The nanobody in this tutorial covers a patch near the N-terminus of a putative enoyl-CoA hydratase 1 from Shimia. The patch takes in the opening loop, a short helix and strand after it, and a second helix and loop from further along the chain. All structures and changes in binding here are predicted, not measured.

Target sequence: MISRILKLEDGVGCEFGLSKWVQIEPSMITAFAQATGEQPESSAPDVAPSFLTLSLLSQMIADAVPRTEAESTGINYGFDRVRFVTPVIAGAEIRGRFTLAKYAEPQPGVIETQWNVTVEIKDEEKPALVAQWKNLRFEKDTATLAQAS

Starting nanobody: QVQLVESGGGLVQPGGSLRLSCAASGFTLSTYAMGWFRQDPGKEREFVAALNPFGGKAAYADSVKGRFTISRDNAKNTLYLQMNNPKPEDTAVYYCARATYQRWVLYISDFGYWGQGTQVTVSS

Structure prediction before any mutation:
């Protein structure tokens, strides 16, 4: 009996998971403004910057998408599309919903995945954003994985 | 508090059928991967079937494909294993399991919550 039940690529076209809920705290908005050199002062100071919401995808994918045992690291490889739909207010809870749209292995031990992501706002029908997000994943010890094939 | 309670085990004749149930409480069953596993005394738990969340695909061990069916009833928050044409080698304690996180599972180690088990005995 092998411990592996499914491969990641078996899930192309399938929803993989949901992140935990993330509550958008006023301190997060302040910290984001400080990091980007912006003041969070405007006519809507409690509205989260859209790029703050987008930046949380890195946290959300770790919750929603399983890592393979061979996987050592993954990186943000870019987006084909991002649409900001609904502003997020401080105190709101958001989460990411991830569907695997594409899977490829262009080189041994280098895996490309494309995710359709919806960032949901708790108790709201419209999402905060939708995205087509590309990740590049690297398998641990590419020589070891090539030998196991 | 997450609880999984298996029922429906017992004695069955080869070629018959048996349906196992797993009543879930403390969580919404449809948002987690769920699985059935079995164990002989002194051996490691063996994968039988899994059902990924969000309308996801079912997966089966080769030894049970075509004979066993995993399913769920979301209204009753209950997972099922339909065991058709059981064989003596299917004799084991059967465990219901839930994934640790609300996501697709790849490995047996992705299951973090387990029931108490129910004995299935297939007479020879």
């Amino acid at each position: 009996m092998i411990s592996r039940i499914l491969k990641l690529e078996d899930g192309v076209g399938c929803e993989f998971g949901l992140s935990k809920w993330v509550q958008i705290e006023p301190s997060m908005i302040t910290a984001f403004a400080q990091a980007t050199g912006e003041q969070p002062e405007s006519s809507a100071p409690d509205v989260a910057p859209s790029f703050l919401t987008l930046s949380l995808l890195s946290q959300m994918i770790a919750d929603a998408v399983p890592r393979t045992e061979a996987e050592s690291t993954g990186i943000n490889y870019g987006f084909d599309r991002v649409r900001f739909v609904t502003p997020v207010i401080a105190g709101a809870e958001i989460r990411g919903r991830f569907t695997l749209a594409k899977y490829a292995e262009p080189q041994p031990g280098v895996i490309e995945t494309q995710w359709n992501v919806t960032v949901e706002i708790k108790d709201e029908e419209k999402p905060a954003l939708v995205a087509q997000w590309k990740n590049l994943r690297f398998e641990k010890d590419t020589a070891t994985l090539a030998q196991a094939s | 508090q997450v609880q999984l309670v298996e029922s429906g085990g017992g004695l069955v004749q080869p070629g018959g059928s048996l349906r196992l149930s797993c009543a879930a409480s403390g969580f919404t069953l449809s948002t987690y991967a769920m699985g059935w596993f079995r164990q002989d005394p002194g051996k490691e738990r063996e994968f039988v079937a899994a059902l990924n969340p969000f309308g996801g695909k079912a997966a089966y061990a080769d030894s049970v494909k075509g004979r066993f069916t995993i399913s769920r009833d979301n209204a009753k928050n209950t997972l099922y294993l339909q065991m058709n044409n059981p064989k003596p080698e299917d004799t084991a304690v059967y465990y219901c399991a839930r994934a640790t996180y609300q996501r697709w599972v790849l490995y047996i180690s992705d299951f973090g919550y387990w029931g108490q088990g129910t004995q299935v005995t297939v007479s020879s």

Residues are numbered sequentially along each chain, not by an antibody scheme. At the start, the binder's CDR3 lies across the target's S3 to L6, C14 to L18 and A62 to E69. CDR2 borders it, and the binder's framework residues F37 and F47 rest on the target's I5. Every substitution is made in the binder, on the running best.

## Design 1: Y107W

Y107, in CDR3, lies against the target's R4, T68 and E69 and hydrogen bonds to the E69 backbone. The Y107W change seems to do little to predicted binding, so the starting design remains the running best. Tryptophan keeps R4 and T68, gives up E69 and reaches I2 and S3, probably an even trade.

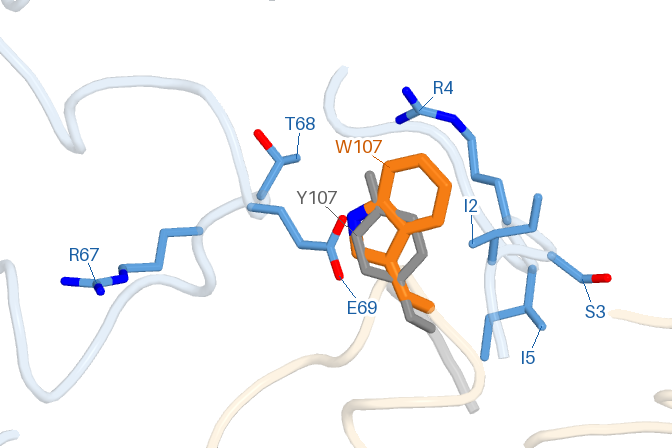
Y107W, with the old side chain in gray, the new one in orange and target residues, including R4, T68 and E69, in blue. In every panel, a dashed line is a polar contact in that particular model; some don't hold up in repeat predictions, and the text doesn't count them.

## Design 2: W104L

W104, in CDR3, sits among the target's L6, G11, C14 and F16 and forms a backbone hydrogen bond with F16. Assuming the binder acquires W104L, the complex is predicted to be much less stable. No reliable binding arrangement emerges. Leucine is hydrophobic too, but is likely too small to replace the broad indole ring.

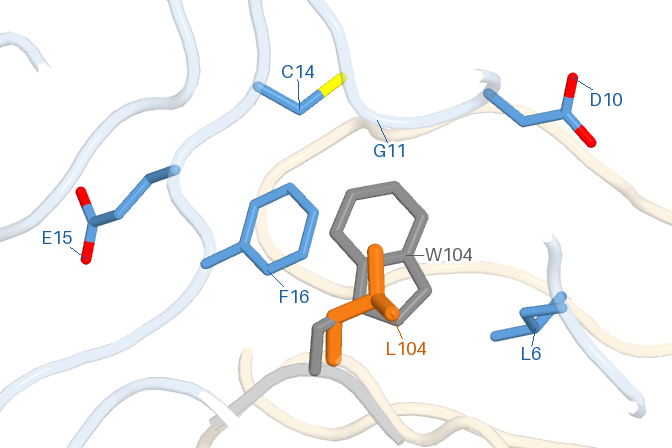
W104L beside the target's L6, G11, C14 and F16.

## Design 3: R103F

R103, in CDR3, hydrogen bonds to the backbone of the target's A62 and D63 and touches A64 and P66. The R103F variant shows far poorer predicted binding and cannot be placed on the target with confidence. Arginine can donate hydrogen bonds to the exposed carbonyls at a helix end, and phenylalanine's inability to do so may explain the loss.

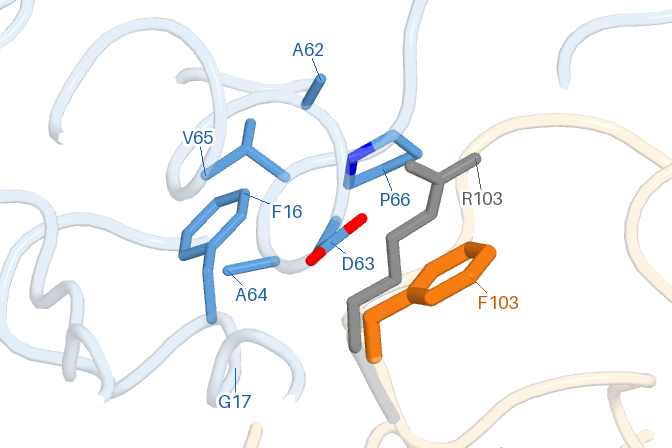
R103F near the target's A62, D63, A64 and P66.

## Design 4: A99G

A99, early in CDR3, has no lasting contact with the target. A99G improves predicted affinity and becomes the running best. Glycine makes no contact either, but the binder's W104 gains a hydrogen bond to the target's E15 backbone, and its L106 exchanges the target's T68 for L8. Removing the methyl group may let the loop settle more comfortably.

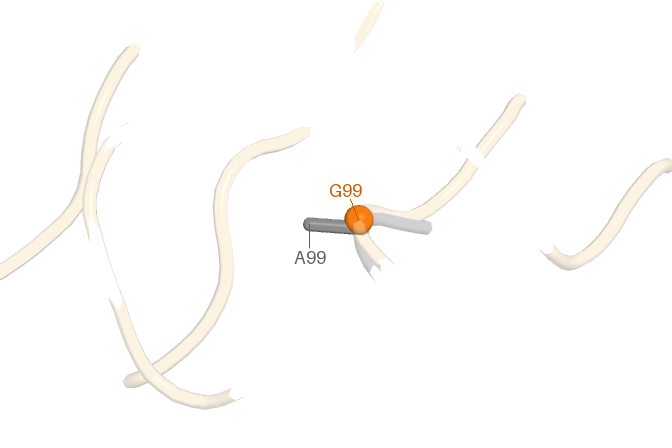
A99G, with no target residue close enough to be drawn.

## Design 5: K57G

K57, in CDR2, only grazes the target's D10 and C14. The K57G change seems to hurt predicted binding and is dropped. Glycine loses these light contacts, although the binder's W104 picks up the target's D10 and its L106 regains T68. The contacts offer no clear explanation, but lysine's charge near D10 may help, or glycine may loosen CDR2.

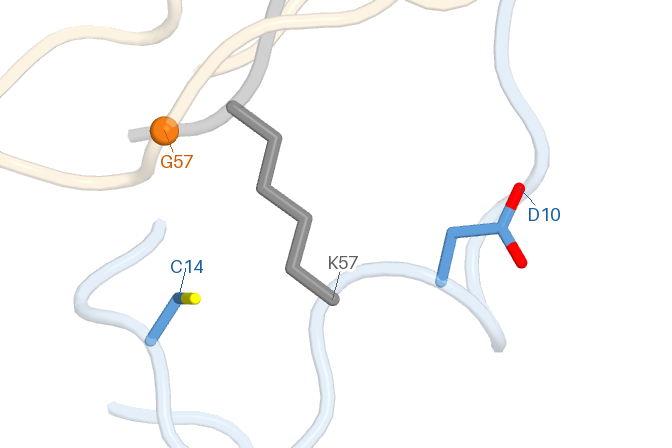
K57G near the target's D10 and C14.

## Design 6: W104I

W104 still sits among the target's L6, G11, C14 and F16, now bonding to the backbones of both E15 and F16. With W104I, the complex is expected to be far less stable. Isoleucine holds on to F16 and touches P66 but loses the rest, and the binder's F54, A59 and L106 also shed contacts. As with leucine, a smaller aliphatic side chain apparently cannot fill this space.

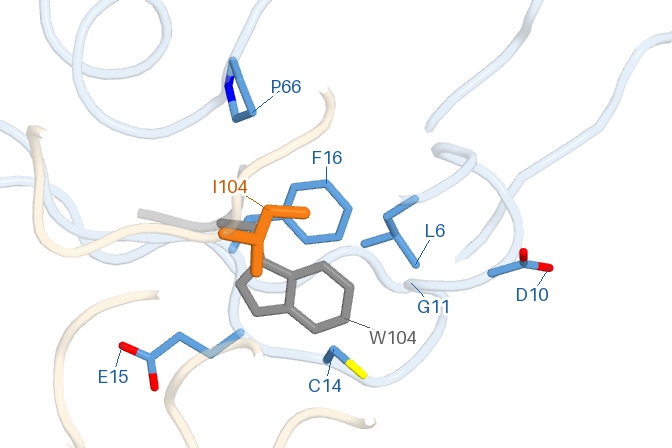
W104I among the target's L6, G11, C14, F16 and P66.

## Design 7: P53V

P53, in CDR2, just brushes the target's E15. The P53V variant shows poorer predicted binding and is set aside. Valine lightly touches E15 and F16, while hydrogen bonds disappear from the binder's Q102 to the target's L18 and from W104 to E15. Proline's rigid ring probably holds CDR2 in a shape that lets its neighbors meet the target's strand.

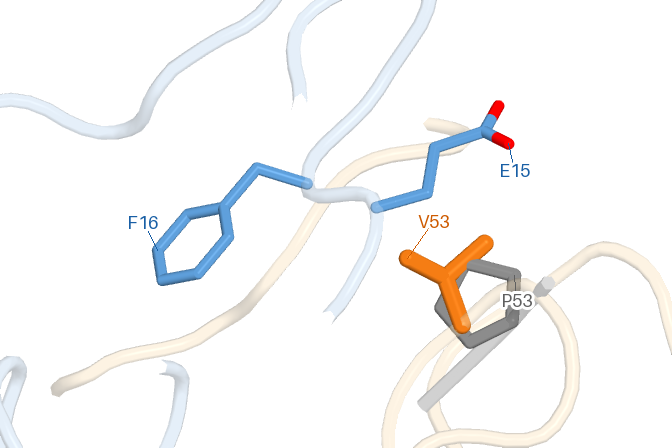
P53V next to the target's E15 and F16.

## Design 8: L106F

L106, in CDR3, forms backbone hydrogen bonds with the target's I5 and L6 and nestles against L6, L8 and P66. L106F weakens predicted affinity and is not kept. Phenylalanine adds the target's K7, F16 and T68 but loses the backbone bond to L6. The ring may fit less well than leucine despite touching more.

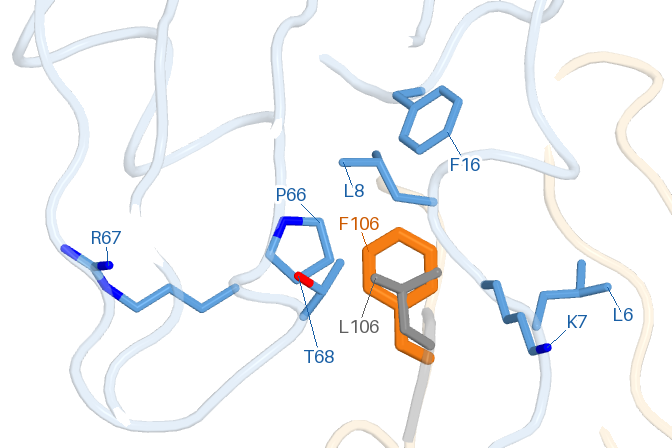
L106F among the target's L6, K7, L8, F16, P66 and T68.

## Design 9: Y107W

Y107W is now made alongside A99G, with the tyrosine still on the target's R4, T68 and E69. The change seems to do next to nothing to predicted binding, and the tyrosine stays. Tryptophan keeps those neighbors, adds S3 and hydrogen bonds to the backbone of R67 instead of E69. This site appears to accept either aromatic ring.

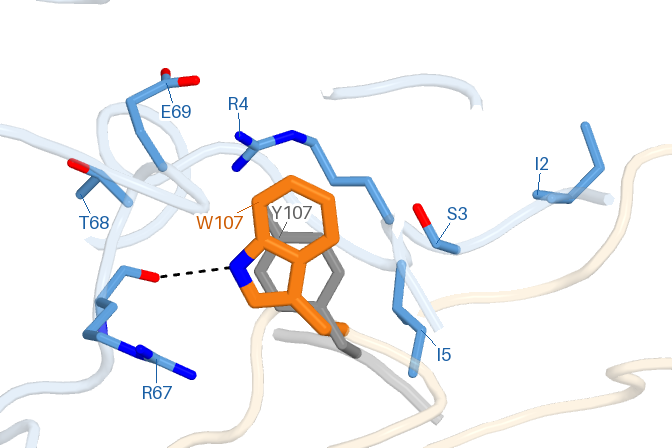
Y107W near the target's S3, R4, R67, T68 and E69.

## Design 10: Y101G

Y101, in CDR3, makes only glancing contact with the target's K20 and D63. Assuming the binder acquires Y101G, the modelled complex is more stable, and the substitution joins A99G in the running best. Glycine has no steady contact, the binder's R103 leaves the target's V65, and its Y107 loses the bond to E69. These losses do not explain the gain, which may come from a more favorable loop shape.

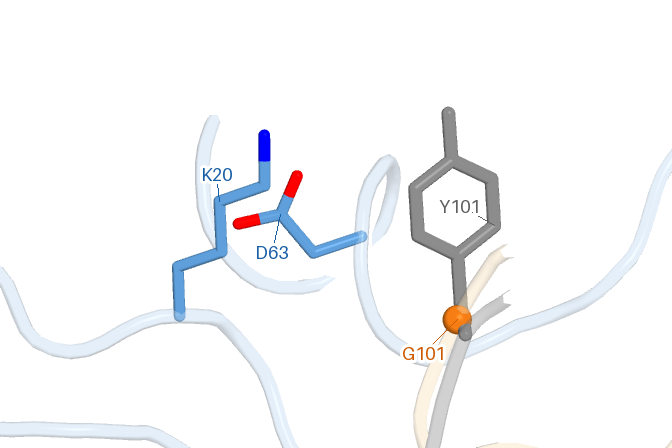
Y101G near the target's K20 and D63.

## Design 11: L106Y

L106 still rests on the target's L6, L8 and P66, with backbone bonds to I5 and L6. The L106Y variant shows poorer predicted binding, so leucine stays. Tyrosine preserves both bonds, adds one to the P66 backbone and spreads onto K7, F16, R67 and T68, but no longer packs against L6. Again, extra reach does not seem to make up for leucine's fit.

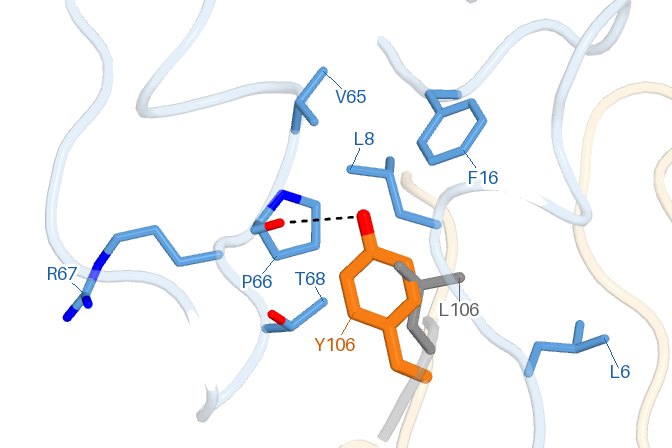
L106Y among the target's L6, L8, F16, P66, R67 and T68.

## Design 12: F54G

F54, in CDR2, lies over the target's E15, F16, G17 and L18. F54G sharply weakens predicted affinity and is dropped. Glycine retains none of this packing, and the binder's L106 slips off the target's L8, though Y107 recovers E69. Since G17 has no side chain, the strand there likely offers a flat surface well suited to an aromatic ring.

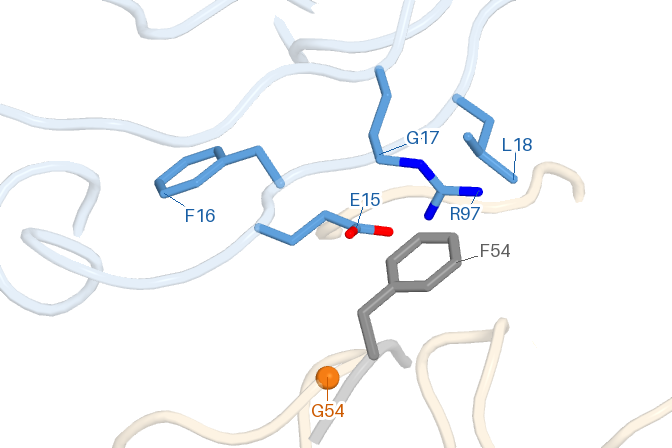
F54G beside the target's E15, F16, G17 and L18.

## Design 13: P53W

P53 remains in faint contact with the target's E15. The P53W change seems to hurt predicted binding badly, leaving no dependable model of the complex. Like valine, tryptophan removes proline's backbone restraint, and its bulk may also crowd the target's strand.

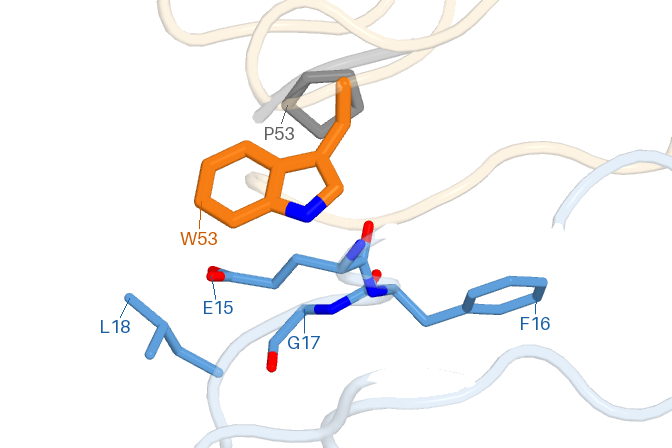
P53W next to the target's E15, F16, G17 and L18.

## Design 14: L106F

L106F is now made with both glycines present, replacing the leucine that sits on the target's L6, L8 and P66. The complex is predicted to be less stable, and the running best is unchanged. Phenylalanine again reaches K7 and F16 and loses the backbone bond to L6, suggesting that Y101G has not eased its fit.

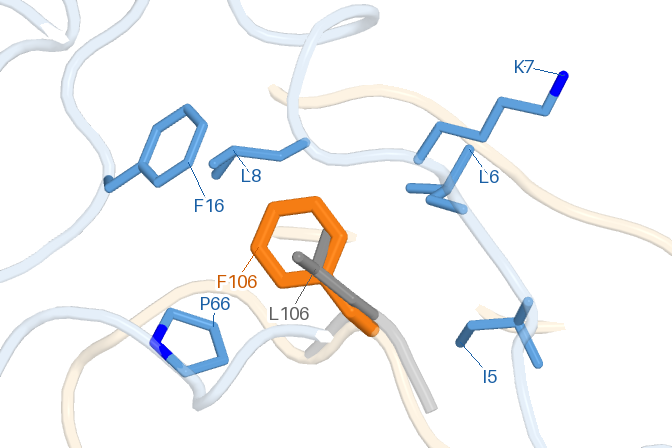
L106F among the target's I5, L6, K7, L8, F16 and P66.

## Design 15: L106E

Here a charged side chain replaces the leucine lying against the target's L6, L8 and P66. The L106E variant shows much poorer predicted binding. Glutamate keeps the backbone bonds and P66 and forms a salt bridge with the target's R4, but abandons packing on L6 and L8. The ion pair probably cannot repay the lost hydrophobic contact.

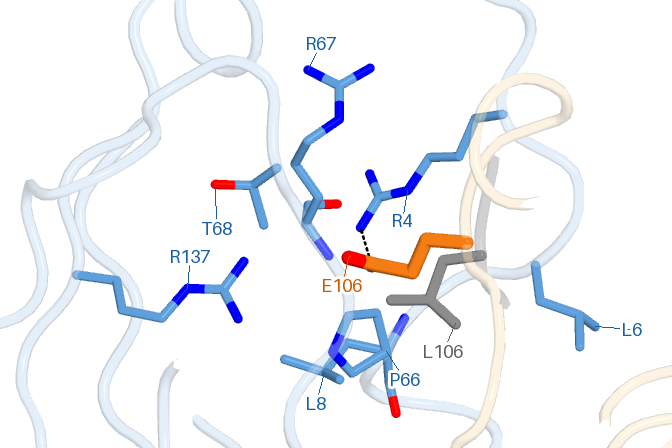
L106E near the target's R4, L6, L8 and P66.

## Design 16: L106M

Methionine offers an unbranched hydrophobic chain in place of leucine's packing on the target's L6, L8 and P66. L106M weakens predicted affinity and is not carried forward. The backbone bonds, L6 and L8 remain, while P66 gives way to F16. Taken with the other variants, this suggests that the site prefers leucine's compact, branched shape.

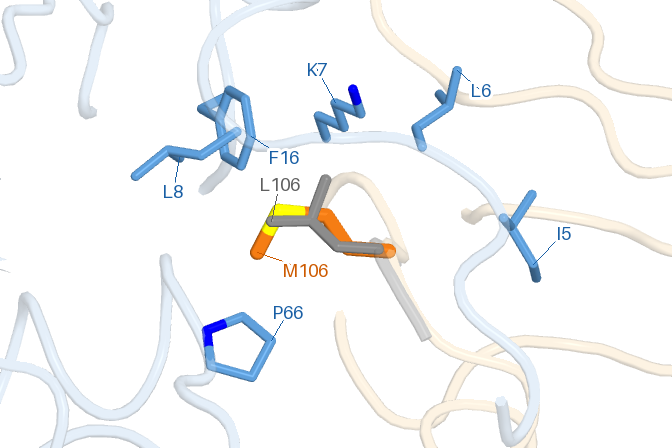
L106M among the target's L6, L8, F16 and P66.

## Design 17: A50N

A50, at the start of CDR2, scarcely reaches the target's I5. The A50N change seems to help predicted binding and enters the running best. Asparagine settles against I5, while the binder's A59 loses contact with it. No new hydrogen bond to the target appears, so the longer side chain may simply fill a gap.

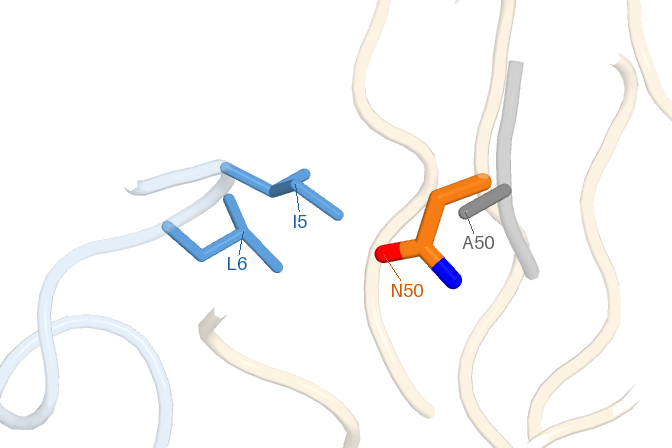
A50N beside the target's I5 and L6.

## The resulting nanobody

The best design overall carries A50N+A99G+Y101G. Its interface is modelled with confidence, and it is predicted to bind far better than the starting nanobody.

Final sequence: QVQLVESGGGLVQPGGSLRLSCAASGFTLSTYAMGWFRQDPGKEREFVANLNPFGGKAAYADSVKGRFTISRDNAKNTLYLQMNNPKPEDTAVYYCARGTGQRWVLYISDFGYWGQGTQVTVSS

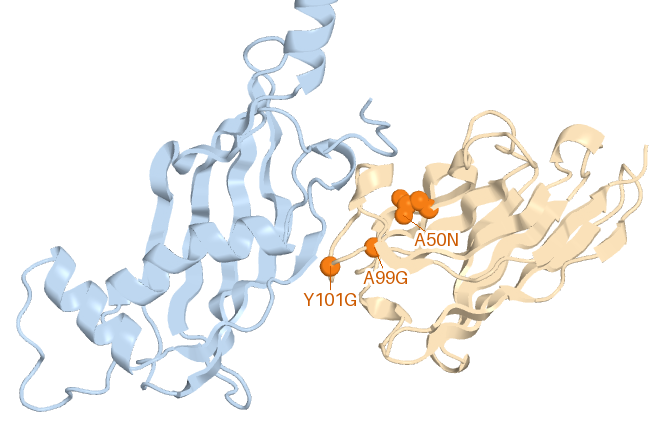
The whole final complex, with the target in pale blue, the binder in pale orange and the side chains that differ from the start as orange spheres.

## What this target wants

The predictions favor a CDR3 that pairs its backbone with the target's S3, I5, L6, F16 and L18. Along it, they favor tryptophan at 104 to span the target's L6, G11, C14 and F16, leucine at 106 against L6, L8 and P66, and arginine at 103 to bond with the backbone around D63. Position 107 takes tyrosine or tryptophan about equally well.

In CDR2, they favor phenylalanine at 54 over the target's strand, with proline at 53 and lysine at 57 retained. The target's I5 is surrounded by the binder's F47, N50, I108 and F111, with asparagine preferred to alanine at 50. Glycine is favored at 99 and 101, where the original side chains had little or no contact with the target.

The predictions argue against shrinking W104 or F54, replacing P53, putting phenylalanine at 103 or glycine at 57, and placing an aromatic, acidic or unbranched side chain at 106. At that position, neither wider contact nor a new salt bridge is expected to outdo leucine.